User: Which surface does this nanobody cover on its target, a BON domain-containing protein from a Planctomycetales bacterium?

Target: MTTHTDDAQSANLVRQTIDGSQLQAWSRAIDVKCEQGTATLRGTLPSYYYKQLLQTLIRDLPGIKRVDNFVEVRTK

Starting nanobody: QVQLQESGGGLVQPGGSLRLSCAASGTSSSIGVMGWYRQAPGKERELVASITSTDITTYAESVEGRFTISRDNVKNTLYLQMNSLKPEDTAMYYCRDYVRQSWGQGTQVTVSS

The two are predicted to dock like this:
């Protein structure tokens, strides 16, 4: 039996997971939208390591079926 | 890295209650976004309940009204209060820390007369 998690609840889960992680320092540089189980991520991170970490943190959260990770990497 | 240890499982009769605990160690930070999962023999692991850093909870339909997830941030411990237990609740129960991507080793719950 699966739970029902709406888009607002999913966005809250994503945001709180970012804020509690190693990505906290860049939290306000990451824009999150959740629609029908799809988390769309935009913004800027300083490395591909952090971009991959972001996707790893989010992909298994309740209510997330797909991650569209459009975050740009800027090393400067 | 965080280490998660579940406890409180056991054998219980239908209609009984158990309280599971998940103690987090190996970190100075409070536990945040957490979940309980279960896996019965021959079945896939399924979400039972989750809790956010602001105490917003989600429950599987099969357990809603019977189970309660909670957290003690002083003890860095996640709980699952299980009431009105049924044979179909029999499973290995696992604690999940989403932020640190960690699983516990599990505690067995068996509901049988």
């Amino acid at each position: 039996m699966t739970t029902h998690t709406d888009d607002a609840q999913s966005a809250n889960l994503v945001r709180q997971t970012i804020d509690g992680s190693q990505l906290q320092a860049w939290s306000r540089a990451i824009d999150v939208k959740c629609e029908q189980g799809t988390a769309t991520l935009r913004g800027t991170l300083p490395s591909y390591y952090y971009k991959q970490l972001l996707q790893t943190l989010i992909r298994d959260l309740p209510g997330i079926k797909r991650v569209d990770n459009f975050v740009e990497v800027r090393t400067k | 890295q965080v280490q998660l240890q579940e406890s409180g499982g056991g054998l219980v009769q239908p209609g009984g209650s158990l309280r599971l605990s998940c103690a987090a160690s190996g970190t100075s930070s409070s536990i945040g976004v957490m979940g309980w999962y279960r896996q019965a023999p021959g079945k896939e692991r399924e979400l039972v309940a989750s809790i956010t850093s602001t105490d917003i909870t989600t429950y599987a339909e099969s357990v809603e009204g019977r189970f309660t997830i909670s957290r003690d941030n002083v003890k860095n411990t996640l709980y699952l209060q299980m009431n009105s237990l049924k044979p179909e609740d029999t499973a290995m129960y696992y604690c999940r820390d989403y932020v640190r991507q960690s699983w516990g080793q599990g505690t067995q719950v068996t509901v049988s007369s």

Model: It covers a helix face running from target Q9 to G20, the adjoining S21, a second patch at L57, D60, L61 and P62, and T3 near the N-terminus. Numbering is sequential along each chain, not by an antibody scheme. All structures and binding changes here are computed, not measured.

User: What does Y to E at position 98 do? This binder tyrosine, in CDR3, rests against target L61 and P62.

Model: It is predicted to weaken binding. No reliable pose emerges, plausibly because a charged glutamate is a poor substitute for a ring on that nonpolar patch.

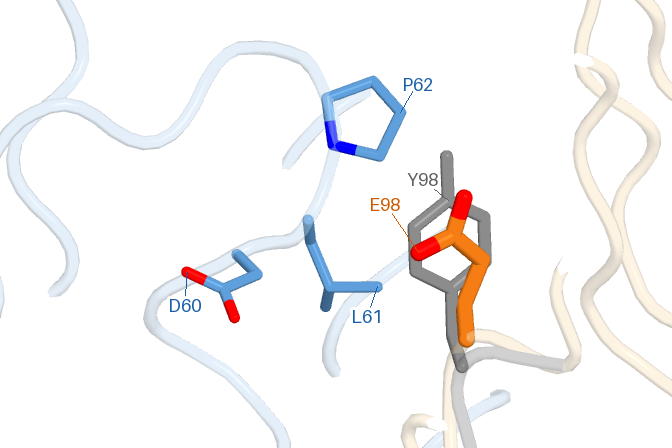
Y to E at position 98 beside target D60, L61 and P62, with the old side chain gray, the new one orange and target residues blue. The close-ups each come from a single predicted structure, whose polar contacts are dashed; some don't hold up in repeat predictions, and the text doesn't count them.

User: What about I to L at position 31 with T to G at position 52? Binder I31, in CDR1, has no steady contact, while T52, in CDR2, lies against target L13.

Model: The pair ranks higher and becomes the best design so far. L31 also lacks steady contact, and G52 only grazes target L13 and Q16. Binder S53 now packs against target Q16 and binder I56 against target Q9, although T54 loses its backbone hydrogen bond to Q16 and T58 its bond to Q9. Glycine may let CDR2 settle against the helix, but neither mutation is tested alone.

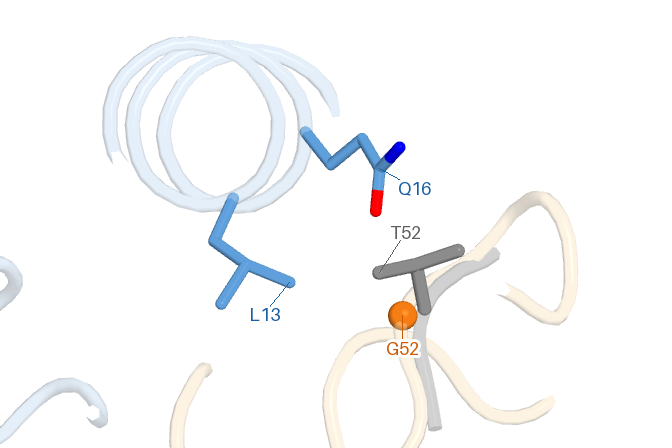
T to G at position 52, with target L13 and Q16.

User: On that design, binder Y98 touches target D60, L61 and P62. How does Y to I at position 98 fare?

Model: It ranks far lower, with no dependable placement. Hydrophobicity alone seems insufficient here.

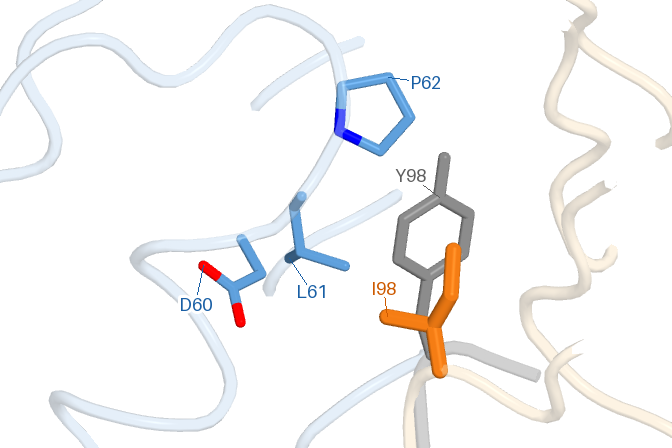
Y to I at position 98, with target D60, L61 and P62.

User: And G to N at position 52, where the glycine grazes target L13 and Q16?

Model: The calculation strongly disfavors it and finds no convincing pose. There may be little room for asparagine so near the helix.

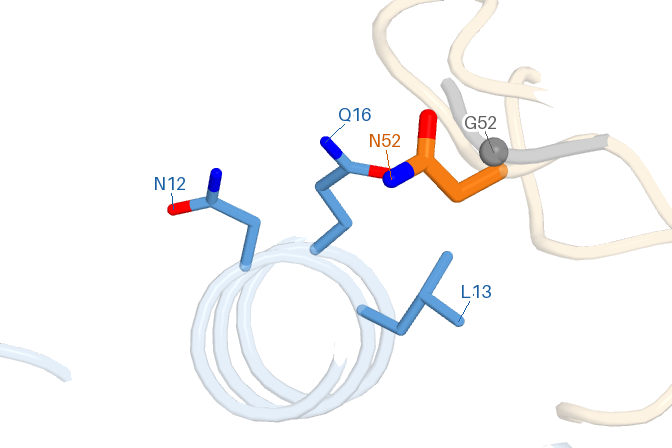
G to N at position 52, with target N12, L13 and Q16.

User: Suppose G to P at position 52, beside target L13 and Q16, comes with Y to I at position 98, over target D60 to P62?

Model: That variant is predicted to bind much more weakly, and its placement is uncertain. Proline could distort CDR2, but I98 already ranks far lower alone, so proline's share is unknown.

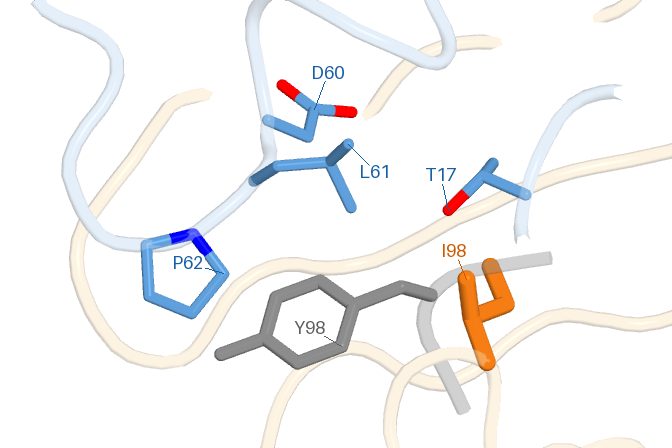
Y to I at position 98, with target T17, D60, L61 and P62.

User: Binder T54, in CDR2, still hydrogen bonds to target Q16. What happens with T to R at position 54?

Model: It is expected to hurt. No clear pose is found; arginine is perhaps too long to keep that close polar contact.

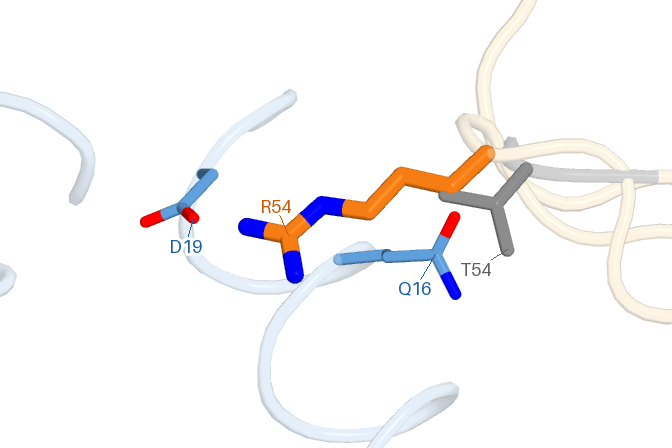
T to R at position 54, with target Q16 and D19.

User: How about T to I at position 54 with Y to F at position 98? The old residues meet target Q16 and the D60 to P62 stretch, respectively.

Model: Together they rank far lower, without a settled pose. Each mutation removes a hydroxyl, and either loss could matter, so this trial cannot say whether phenylalanine alone would serve.

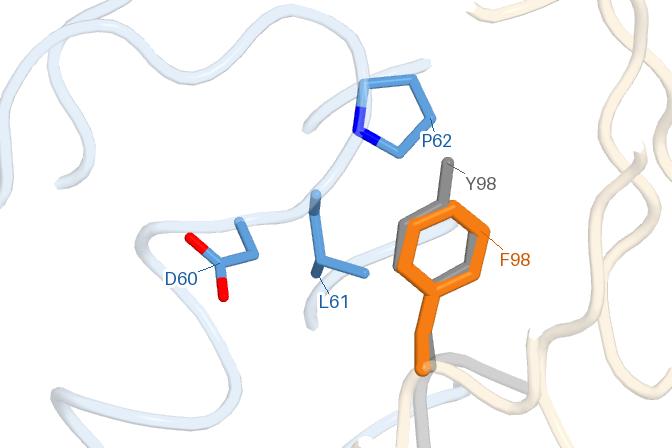
Y to F at position 98, with target D60, L61 and P62.

User: Take T to N at position 58 with R to N at position 100. Binder T58, in CDR2, sits against target T5, and R100, in CDR3, has no steady partner.

Model: This is predicted to strengthen binding, and both mutations join L31 and G52 in the best design so far. N58 brushes target T3, T5 and Q9, N100 makes no lasting contact, and binder I56 loses its packing on Q9. These contacts don't explain the gain.

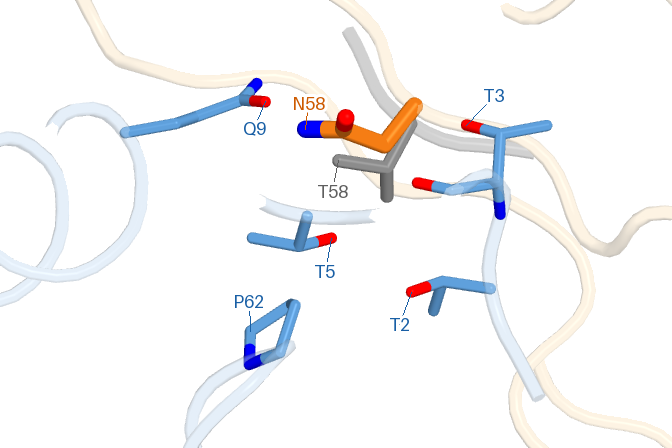
T to N at position 58, with target T3, T5 and Q9.

User: What of Y to L at position 59 plus V to L at position 99? Binder Y59, in CDR2, skims target T2 and T3, while V99, in CDR3, nestles against target T17, G20 and S21.

Model: The combination is expected to hurt badly and yields no trustworthy pose. Leucine may be too large for valine's niche, though losing the tyrosine could also contribute.

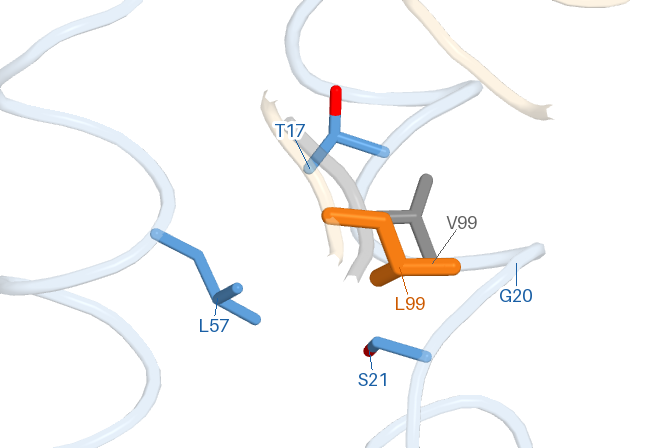
V to L at position 99, with target T17, G20, S21 and L57.

User: Binder Q101, in CDR3, lies along target T56 and L57. What does Q to M at position 101 give?

Model: It ranks lower. Methionine touches the same residues, so the contacts offer no clear reason; a polar tip may suit this spot better.

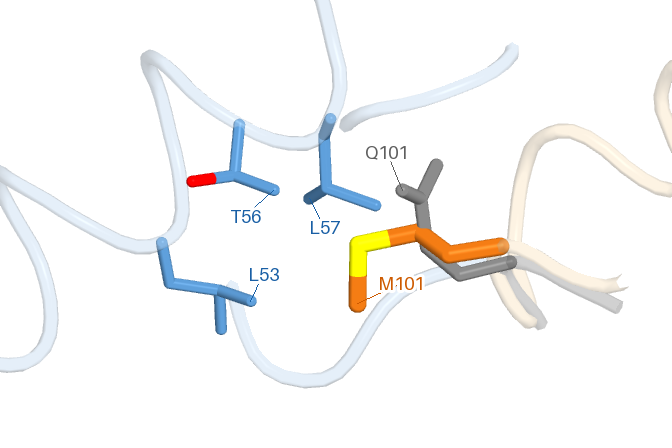
Q to M at position 101, with target L53, T56 and L57.

User: And S to D at position 50, a CDR2 serine that just reaches target P62?

Model: It is strongly disfavored by the calculation. The nanobody adopts a different pose, where D50 forms a salt bridge with target R42 and leans on target F70. The original interface probably accommodates a charge poorly here, and a new salt bridge elsewhere need not make up for it.

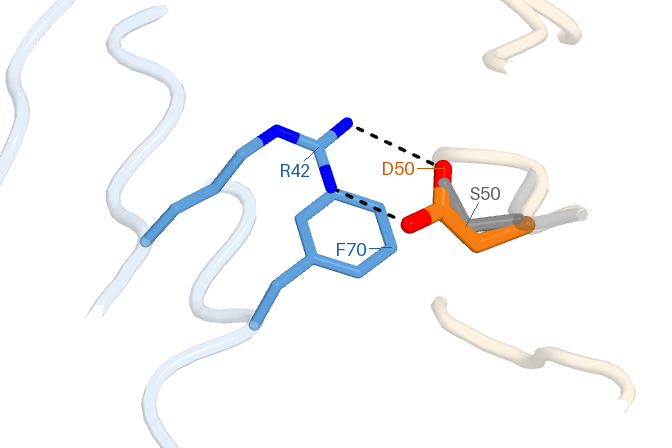
S to D at position 50, with target R42 and F70.

User: Binder V33, in CDR1, packs against target Q16. What about V to K at position 33?

Model: Predicted binding is much weaker, with no reliable pose. Lysine would likely push a long, charged chain into a snug, partly nonpolar space.

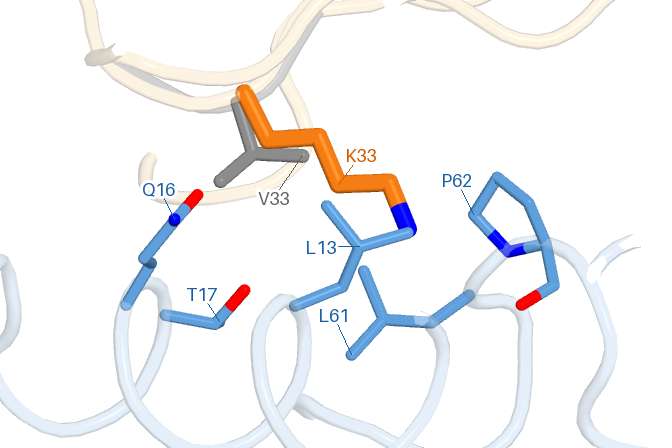
V to K at position 33, with target L13, Q16 and T17.

User: How does N to Y at position 58 do, given the asparagine's light contact with target T3, T5 and Q9?

Model: The calculation disfavors it. Tyrosine rests on target T5, as threonine did, so firmer contact there apparently brings no benefit in itself.

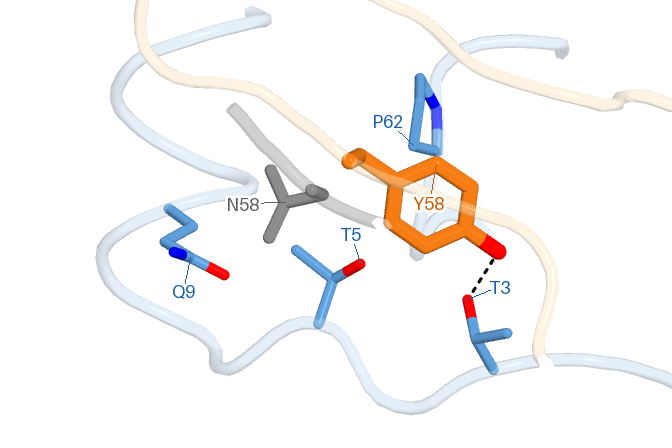
N to Y at position 58, with target T3, T5, Q9 and P62.

User: Consider Y to V at position 98 with V to A at position 99. The tyrosine covers target D60 to P62, and the valine meets target T17, G20 and S21.

Model: This ranks far lower and cannot be placed with confidence. Shrinking both side chains presumably strips away much of CDR3's packing.

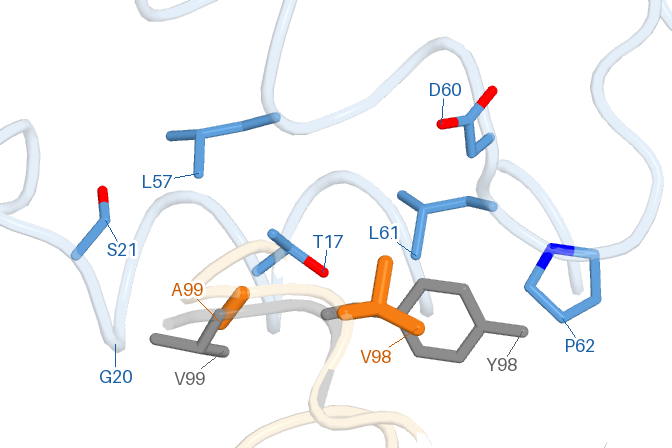
Y to V at position 98 and V to A at position 99, with target T17, G20, S21 and D60 to P62.

User: What about V to L at position 33 with R to E at position 96? Binder V33 touches target Q16, and R96, in CDR3, forms a salt bridge with target D60.

Model: They are predicted to weaken binding greatly, leaving no clear pose. Glutamate may repel D60 and leucine may crowd the helix, but the effects are not separated.

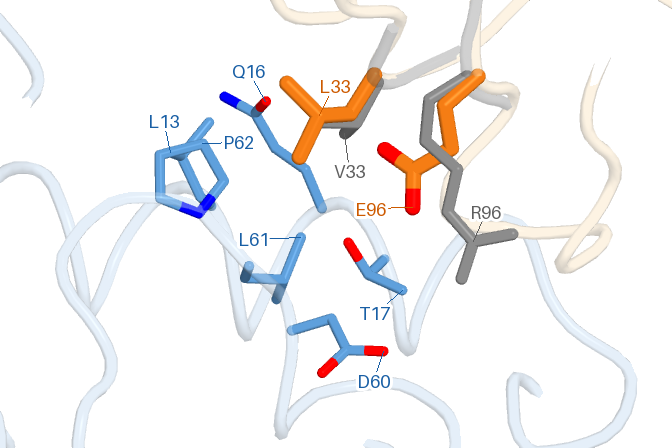
V to L at position 33 and R to E at position 96, with target L13, Q16 and D60.

User: And S to F at position 50 with Y to T at position 59? The serine grazes target P62, and the tyrosine target T2 and T3.

Model: The ranking is about unchanged, so the best design so far stays. F50 packs against target Q9, L13 and P62, T59 skims target T3, and binder Q101 loses contact with target L57. Gains and losses may cancel.

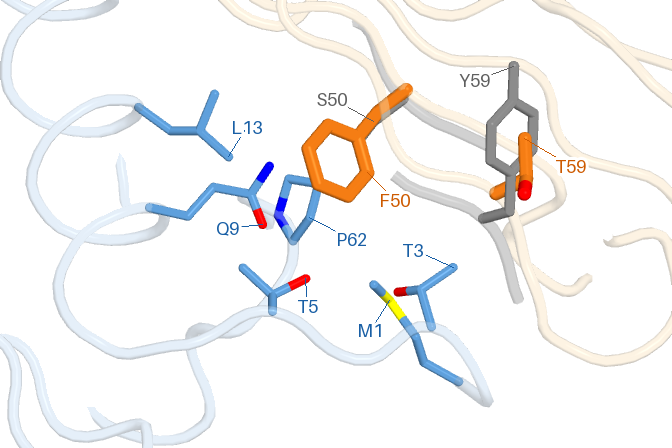
S to F at position 50 and Y to T at position 59, with target T3, Q9, L13 and P62.

User: What follows from G to T at position 52 with N to T at position 58? The glycine lightly touches target L13 and Q16, and the asparagine target T3, T5 and Q9.

Model: Restoring both starting threonines is expected to hurt considerably, and no firm pose emerges. This suggests that G52, N58 or both contribute to the earlier gains. The starting design does dock with both threonines, however, so a simple clash is not the whole explanation.

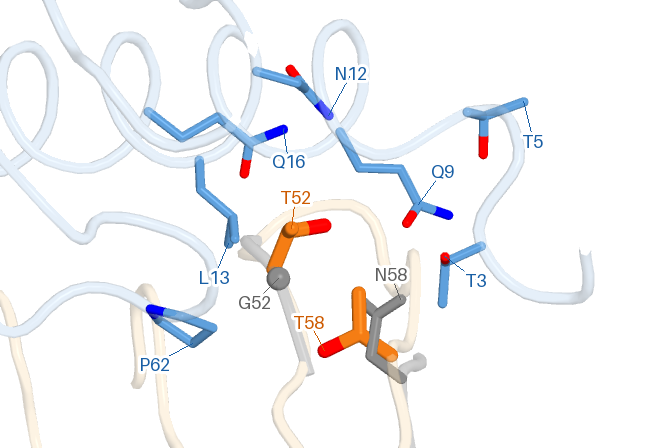
G to T at position 52 and N to T at position 58, with target T5, Q9, L13 and Q16.

User: In the best design so far, binder T54 only brushes target Q16. What does T to D at position 54 do?

Model: The variant is predicted to bind much more tightly, and the mutation is kept. D54 hydrogen bonds to target N12 and Q16. Its short carboxylate seems well placed to accept bonds from these amides, which neither arginine nor isoleucine could do with its side chain.

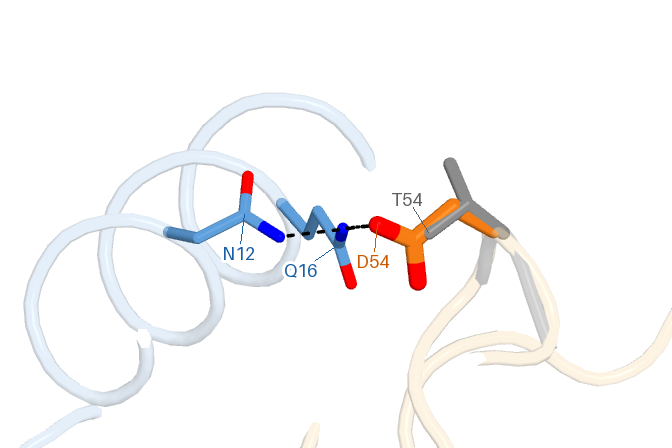
T to D at position 54, with target N12 and Q16.

User: Which design ranks highest overall?

Model: The one carrying L31, G52, D54, N58 and N100, which ranks far above the start and has a confidently predicted interface.

Its sequence: QVQLQESGGGLVQPGGSLRLSCAASGTSSSLGVMGWYRQAPGKERELVASIGSDDITNYAESVEGRFTISRDNVKNTLYLQMNSLKPEDTAMYYCRDYVNQSWGQGTQVTVSS

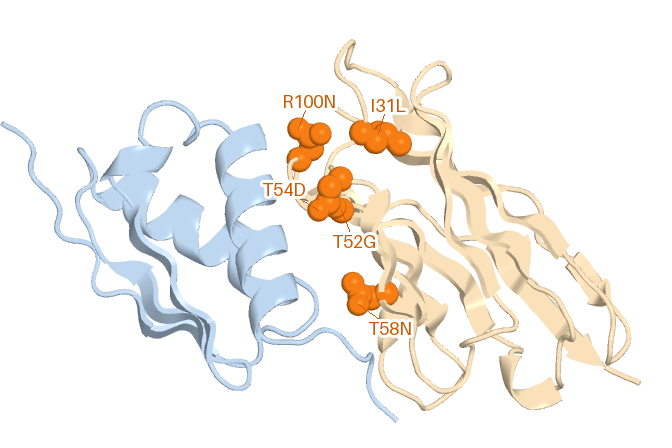
The whole final complex, with the target pale blue, the binder pale orange and side chains that differ from the start as orange spheres.

User: So what does this target want from a binder?

Model: Along the helix bearing target N12, L13 and Q16, the predictions favor compact binder residues: a short hydrogen bond acceptor at 54, where aspartate gives the only gain traced to a single mutation, along with G52, S53 and V33. In CDR3 they favor tyrosine at 98 over target D60 to P62, valine at 99 against target T17, G20 and S21, and glutamine at 101 along target T56 and L57, though position 99 is only changed in pairs. A modest polar residue suits binder position 58, near target T5.

The modelled framework contributes too: binder Y37 bonds to the backbone of target D60, L47 lies against target T3 and P62, and E61 meets target M1 and T2. Binder R96 pairs with target D60 in earlier designs, but that bridge is not among the final contacts.

The predictions argue against replacing Y98 with acidic or aliphatic residues, enlarging G52, or introducing lysine at 33, aspartate at 50, arginine at 54, tyrosine at 58 or methionine at 101.